A phenylalanine on a loop, with two strand leucines nearby, gives this site on the DNA ligase D 3'-phosphoesterase domain-containing protein a hydrophobic patch among mostly polar loops.

Target sequence: MALGRYKQKRRFTETPEPAGQIKTKGSSRFVVHKHQASHLHYDFRLELPAYAPWTSAGKPKKIGKGKIVLKSWAVPKGVPEKPSIKHLAVAVEDHPVDYLNFEGIIPEGNYGAGRVEIWDKGKFKLIEYTQKFLEFELEGKRLRGKYVLAQFTDQKKNWLIFKMKS

The starting design is a 68-residue minibinder with two helices: NLERIMLARELRSLSRQLDKVISERFAYIKSVDLSGDYGGAEERIDAYSAEIERLMEKWASVQDKLNQ

Modelled complex:
């Protein structure tokens, strides 16, 4: 069911967004998209398996099984560049890996209408990945260092993102 | 002790308030995007964002006290 919600929300005859193919190999890339819609926000995306392979105790399960997607969060204030600043990150539907290099204008009348451009991208090193918590190290042009994404309320879509102190 | 219990209750209350305001903001933005009626939308979205920011600052302050 990977990408089901992504495809459900879109009309590919009306948007330049990729329909996407399911991939089983990933290269641990991230992208931050700047999204000029009805309100400016940023989208943070990590190339990851669709389902978390780690237990809540942080021990790895067997990795490499299953579908690779861009796990995605809307980050209204953008990903923090300074340590200890915590910003809201709202989990959204998984995106196809092909979206990693997407830039363009999504026409009005479509889900996510507005201008999308790449603000930062690069590789990352995964440290921990559970259903409620991710720790990783970013190697982007703007964003570098250790970061955390963690659920912080009863609603599973509401996460915090922050840069760790070195 | 009683202080830690009261801080934990406040954290949970702030979390519930955050869930509500975040949901309301997303619903409002969705309605604006679907209708195409942007009159006054930026001001309303900014008001939601300011309230979320205020609540998150309080949440972080209470969380810091709990970690002492």
């Amino acid at each position: 069911m990977a990408l089901g919600r992504y495809k459900q929300k879109r009309r590919f005859t009306e948007t330049p967004e990729p329909a996407g193919q399911i991939k089983t190999k990933g290269s641990s890339r991230f992208v931050v998209h700047k999204h000029q819609a009805s309100h400016l926000h940023y989208d943070f995306r990590l190339e990851l398996p669709a389902y978390a392979p780690w237990t809540s105790a942080g021990k790895p399960k067997k990795i490499g099984k299953g579908k690779i997607v861009l796990k995605s969060w809307a980050v209204p204030k953008g990903v923090p560049e300074k340590p200890s600043i915590k910003h809201l990150a709202v989990a959204v539907e998984d995106h196809p890996v092909d979206y990693l290099n997407f830039e363009g204008i999504i026409p009005e009348g479509n889900y996510g209408a507005g201008r999308v451009e790449i603000w930062d991208k690069g590789k990352f090193k995964l440290i921990e990945y559970t259903q409620k918590f991710l720790e990783f190290e970013l190697e982007g042009k703007r964003l570098r260092g250790k970061y955390v994404l963690a659920q912080f309320t009863d609603q599973k879509k509401n996460w915090l993102i922050f840069k760790m102190k070195s | 002790n009683l202080e830690r219990i009261m801080l934990a209750r406040e954290l949970r209350s702030l979390s519930r308030q955050l869930d509500k305001v975040i949901s309301e903001r997303f619903a409002y933005i969705k309605s604006v995007d679907l209708s195409g009626d942007y009159g006054g939308a930026e001001e309303r979205i900014d008001a939601y964002s300011a309230e979320i920011e205020r609540l998150m600052e309080k949440w972080a302050s209470v969380q810091d006290k709990l970690n002492q």

Every structure here is a model, and computation, not measurement, decides whether a swap strengthens binding, weakens it or leaves it alone. Each step is made on the best design so far, called the reference, and compared with it. Target residues are always labelled as such, and all others are the binder's.

## Step 1: I22G+R25D+D46E+E53R

On helix 1, I22 rests against target L88 and N158, and R25 grazes target H39 and P76. On helix 2, D46 brushes target H39 and E53 forms a salt bridge with target K77. The predicted effect is strongly negative, and no reliable complex emerges. Stripping a hydrophobic side chain and facing a lysine with arginine are both plausible causes.

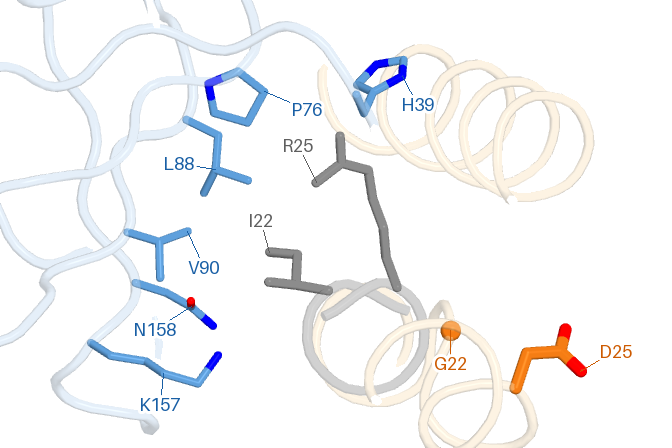
I22G and R25D are overlaid on the reference pose near target H39, P76, L88 and N158, with old side chains gray, new ones orange and target residues blue. These views use one predicted model apiece and draw its polar contacts as dashes; the text follows the consensus of the predictions, so the two can differ.

## Step 2: E53D+M56L

Along helix 2, E53 pairs with target K77 and M56 lies against target H87 and L88. The swaps are predicted to boost binding, and both enter the reference. The shorter D53 keeps the salt bridge, while L56 meets target F152 instead. Leucine may suit that aromatic ring, although neither swap is tested alone.

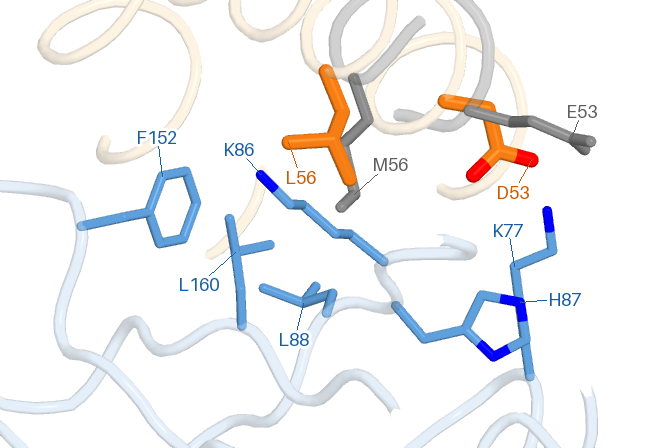
M56L and E53D are shown with target K77, H87, L88 and F152.

## Step 3: Y38K+W59F

Y38, in the binder's loop, touches target S38 and E108, and W59 on helix 2 covers target F152 and L160. The predicted effect is neutral, so the reference stands. K38 forms a salt bridge with target E108, while the smaller F59 keeps only target F152. A gain and a loss may cancel, or both may be minor.

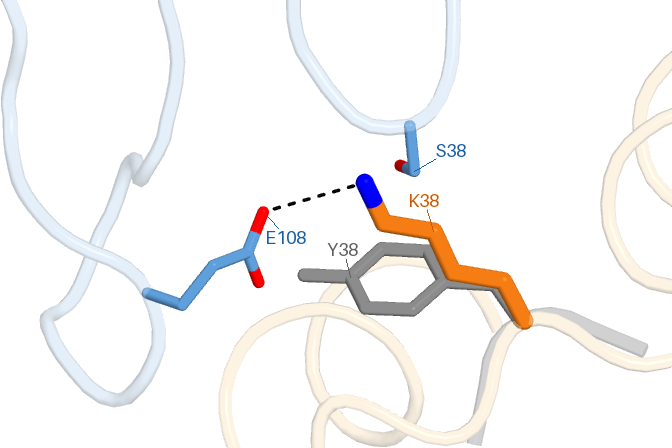
Y38K is shown beside target S38 and E108.

## Step 4: S15K

S15 on helix 1 sits against target T153. Lysine here is predicted to be very harmful and is not adopted. K15 still touches the same threonine, so the contacts do not explain the drop.

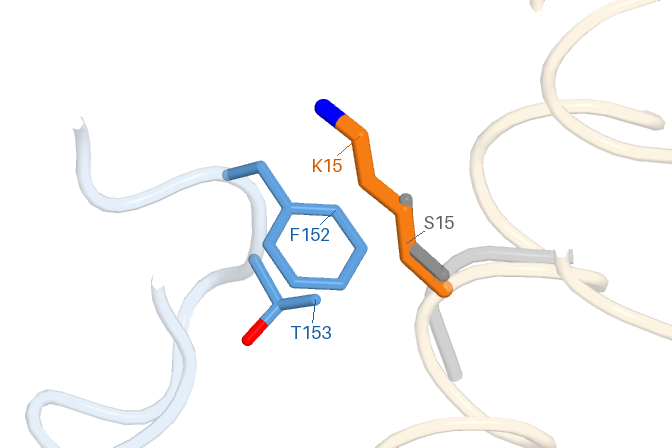
S15K is shown near target F152 and T153.

## Step 5: I29M+D53P

I29 on helix 1 leans on target H39, and D53 pairs with target K77. Predicted binding diminishes sharply, and the binder cannot be placed with confidence. Proline is the likelier culprit, since it removes the charge and tends to disrupt a helix, but methionine may contribute.

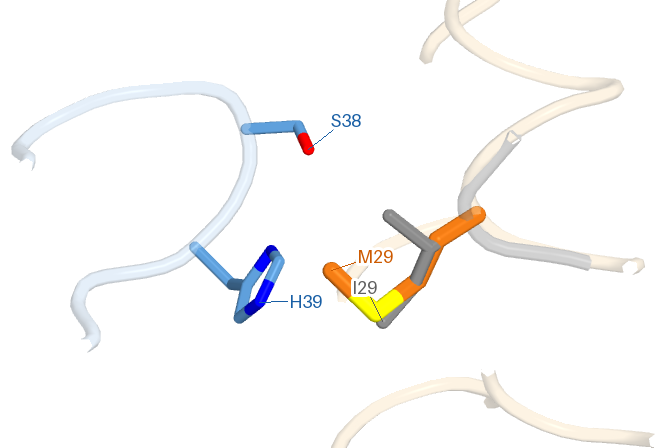
I29M is overlaid on the reference pose beside target S38 and H39.

## Step 6: L18F

L18 on helix 1 only skims target F152. The predicted effect of enlarging it is strongly negative, with no dependable pose to inspect. There may be too little room for a rigid ring, either against the target or between the binder's helices.

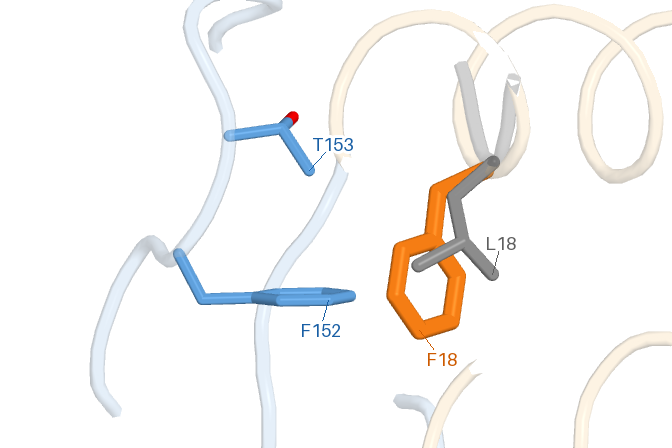
L18F is shown with target F152 and T153.

## Step 7: L18V+D19Y+Y38W+L56E

D19 on helix 1 hydrogen-bonds to target T153 and N158 and touches target Q155. L56 contacts target F152, as L18 faintly does, and Y38 meets target S38 and E108. Together the swaps are predicted to be very harmful, leaving the binding mode unresolved. Losing the aspartate's hydrogen bonds or putting a charge beside the phenylalanine could each account for this.

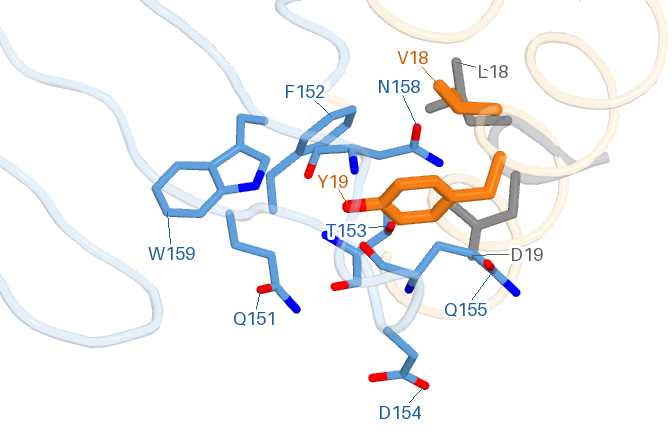
D19Y and L18V are overlaid on the reference pose near target F152, T153, Q155 and N158.

## Step 8: S15G+S23D+D53E+L56Y

On helix 1, S15 touches target T153 and S23 just reaches target K157, while D53 and L56 engage target K77 and F152, respectively. The set is predicted to diminish binding greatly, and it yields no trustworthy complex. Glycine may loosen the helix, and tyrosine may crowd the space that leucine fills.

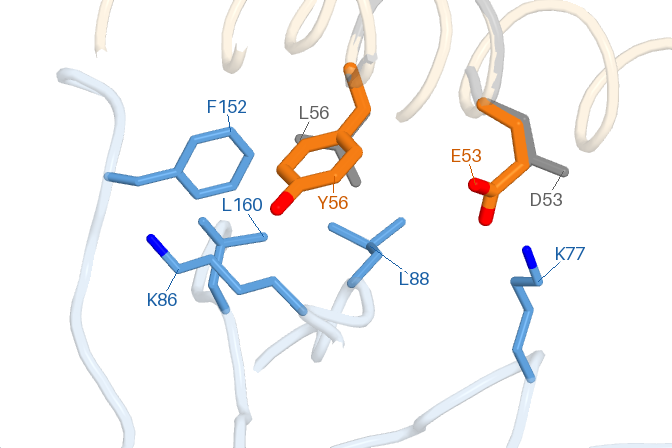
L56Y and D53E are overlaid on the reference pose near target K77, L88 and F152.

## Step 9: D19H+I45H

D19 hydrogen-bonds to target T153 and N158, and I45 on helix 2 lies against target H39. The predicted effect is strongly negative, and the binder's placement becomes uncertain. A bulky histidine probably cannot reproduce the carboxylate's hydrogen bonds, though I45H may share the blame.

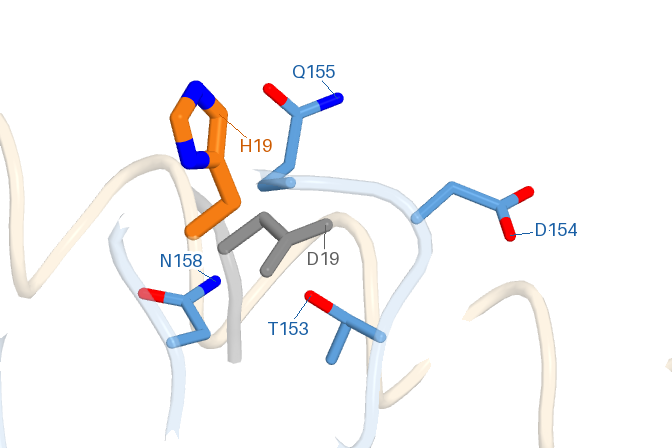
D19H is shown among target T153, D154, Q155 and N158.

## Step 10: Y38K+D53E

Y38 contacts target S38 and E108, and D53 pairs with target K77. The swaps are predicted to be harmless, and the step 2 design remains the reference. K38 bridges to target E108 and E53 to target K77. Either acid seems to serve at position 53, which hints that M56L matters more in step 2.

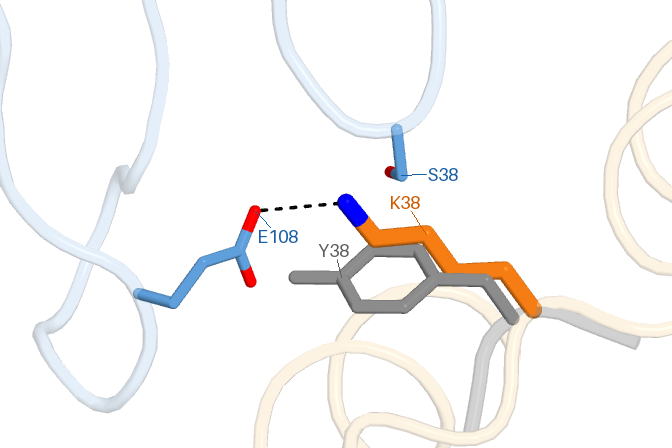
Y38K is drawn with target S38 and E108.

## Step 11: S23D

S23 makes only glancing contact with target K157. The predicted effect is neutral, and the swap is set aside. D23 gains a salt bridge with that lysine and a hydrogen bond to target Q155, but these may only repay the cost of displacing water. By itself, this swap does not explain the loss in step 8.

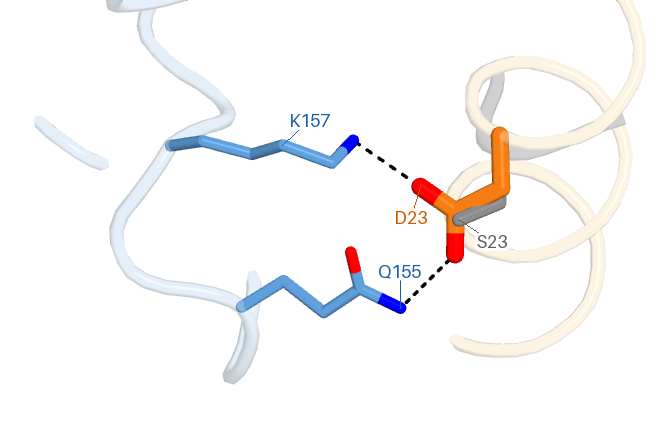
S23D is shown with target Q155 and K157.

## Step 12: S49D

S49 on helix 2 has no lasting contact with the target. Aspartate is predicted to be helpful and joins the reference. D49 merely brushes target H39, too little to explain the gain, although longer-range electrostatics might play a part.

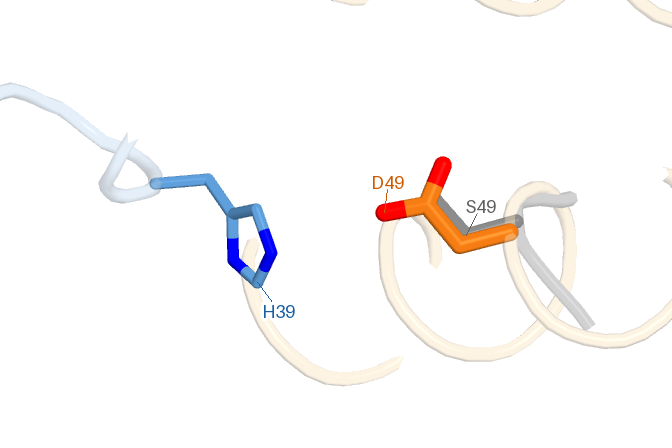
S49D is shown near target H39.

## Step 13: I22F

I22 nestles against target L88 and N158. Phenylalanine is predicted to diminish binding severely, and no convincing pose is found. Both side chains are hydrophobic, so size or shape is the likely problem. With the glycine of step 1, this is consistent with a space suited to a medium-sized side chain.

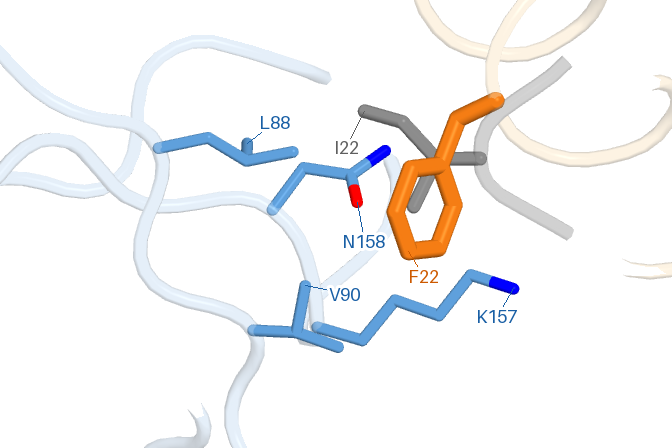
I22F is shown with target L88, V90, K157 and N158.

## Step 14: Q63N

Q63, late in helix 2, grazes target K86. Shortening it is predicted to be harmless, and the reference is unchanged. N63 makes no persistent contact, suggesting that the original touch contributes little.

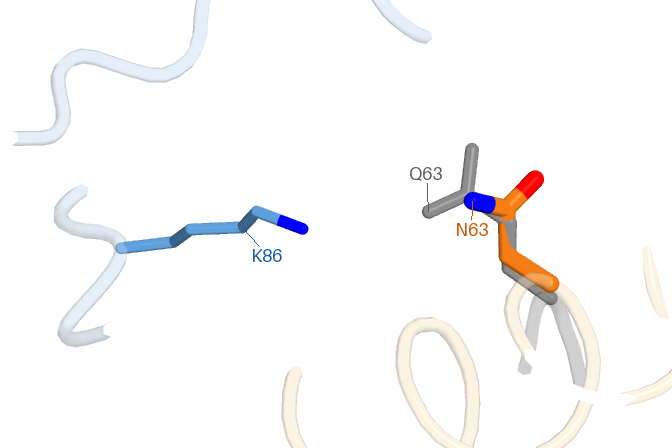
Q63N is shown near target K86.

## Step 15: D33E

D33, near the end of helix 1, shares a backbone-to-backbone hydrogen bond with target G109. The predicted effect is neutral, so aspartate stays. E33 keeps that bond, and it also touches target G112 and hydrogen-bonds to its backbone. A main-chain bond depends little on side-chain length, which may explain the tolerance.

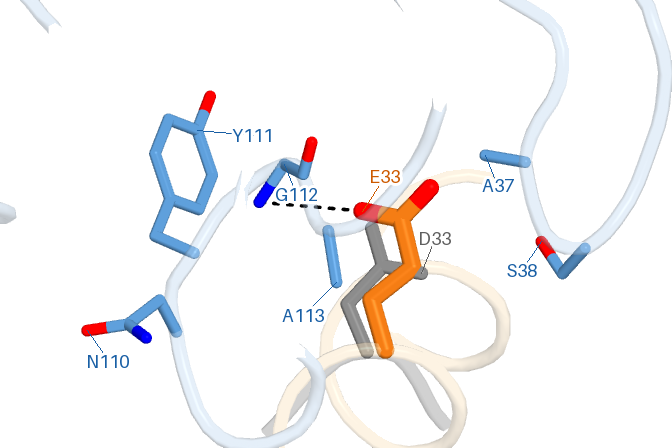
D33E is shown with target S38, N110, Y111 and G112.

## Step 16: R25A+D46T

R25 lies along target P76, and D46 lightly touches target H39. The pair is predicted to be harmful and is dropped. Neither new residue holds a contact with the target. Losing arginine's long chain against the proline is a plausible cause, but it cannot be separated from losing the acid.

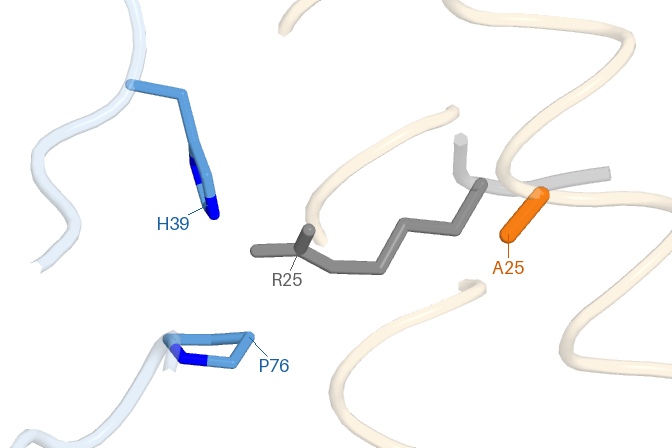
R25A is shown with target H39 and P76.

## Step 17: L18Y+L34Y+I45R+D49E

L18 skims target F152, and L34 at the end of helix 1 contacts target N110. I45 and, faintly, D49 meet target H39. The predicted effect is strongly negative, with no credible arrangement of the complex. A ring at position 18 echoes step 6 and may be enough to explain it.

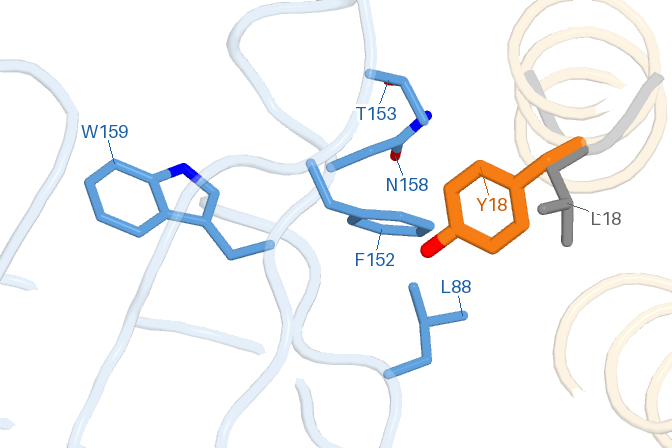
L18Y is overlaid on the reference pose near target L88, F152, T153 and N158.

## Step 18: F26Y+K30A+A41V+I45N

F26 on helix 1 and A41 on helix 2 lack stable target contacts, while K30 grazes target Y111 and I45 rests on target H39. The combination is predicted to be harmless but is not carried forward. Y26 reaches target V90 and V41 meets target S38. N45 stays against target H39 and hydrogen-bonds to the backbone of target S38. Meanwhile R25 loses target P76, perhaps offsetting these additions.

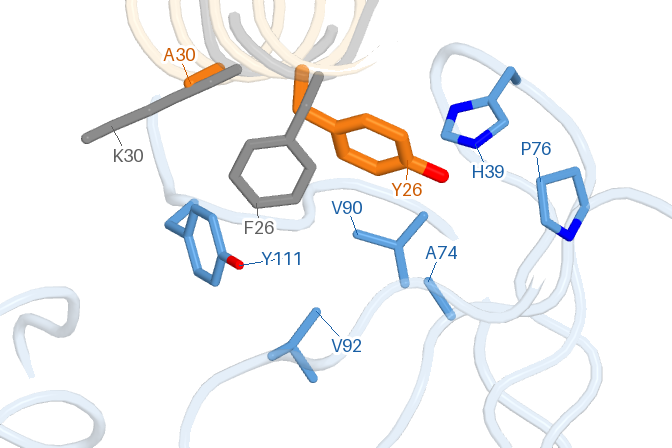
F26Y and K30A are shown with target A74, P76, V90 and Y111.

## Step 19: S15K+Y38K+W59F+A60F

S15 touches target T153, Y38 touches target S38, and W59 covers target F152 and L160. A60 on helix 2 has no regular partner. The set is predicted to boost binding and becomes the reference. K15 and K38 keep the old contacts, and K38 adds a salt bridge with target E108. F59 retains target F152, while F60 settles against target K86 and L160.

The two rings may cover this patch better than tryptophan does. A60F is the only swap not seen earlier, but it is not isolated, and the contacts do not reveal why S15K is now tolerated. D19 also ends up near the like charge of target D154.

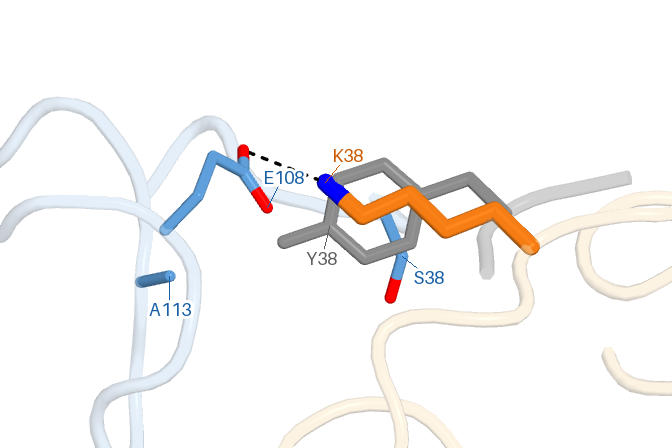
Y38K is shown with target S38, E108 and A113.

## The final design

The best design carries S15K+Y38K+S49D+E53D+M56L+W59F+A60F, from steps 2, 12 and 19. Its interface is modelled with confidence, and the predicted effect relative to the start is strongly positive.

Final sequence: NLERIMLARELRSLKRQLDKVISERFAYIKSVDLSGDKGGAEERIDAYDAEIDRLLEKFFSVQDKLNQ

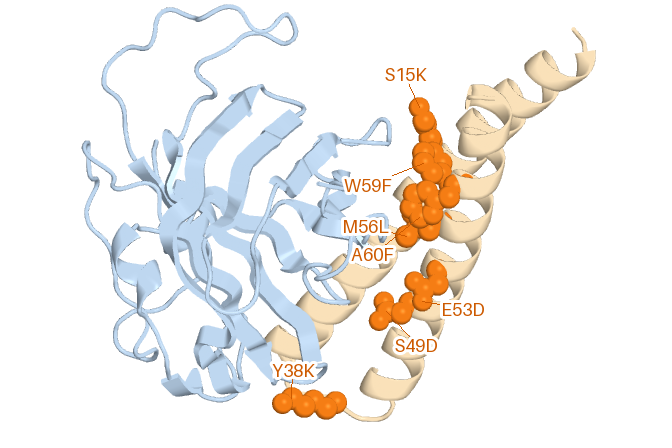
The whole final complex is shown with the target pale blue, the binder pale orange and side chains that differ from the start as orange spheres.

## What this target wants

The predictions favor hydrophobic side chains of well-matched size: isoleucine at 22 against target L88, leucine at 56 and an aromatic at 59 against target F152, and probably phenylalanine at 60 against target K86 and L160. In the final model, F26 meets target A74 and V90, R25 lies on target P76, and I29 and I45 contact target H39.

Among polar residues, they favor aspartate at 19 for hydrogen bonds to target T153 and N158, either acid at 53 for target K77, and aspartate at 49 for unclear reasons. Extra polar contacts from positions 23, 33 and 38 bring no clear predicted gain of their own.

The clearest things to avoid are phenylalanine at 18 or 22 and lysine at 15 as a lone swap. Combined swaps also argue, less directly, against replacing D19, trimming I22 or R25, putting arginine or proline at 53, and placing glutamate or tyrosine at 56.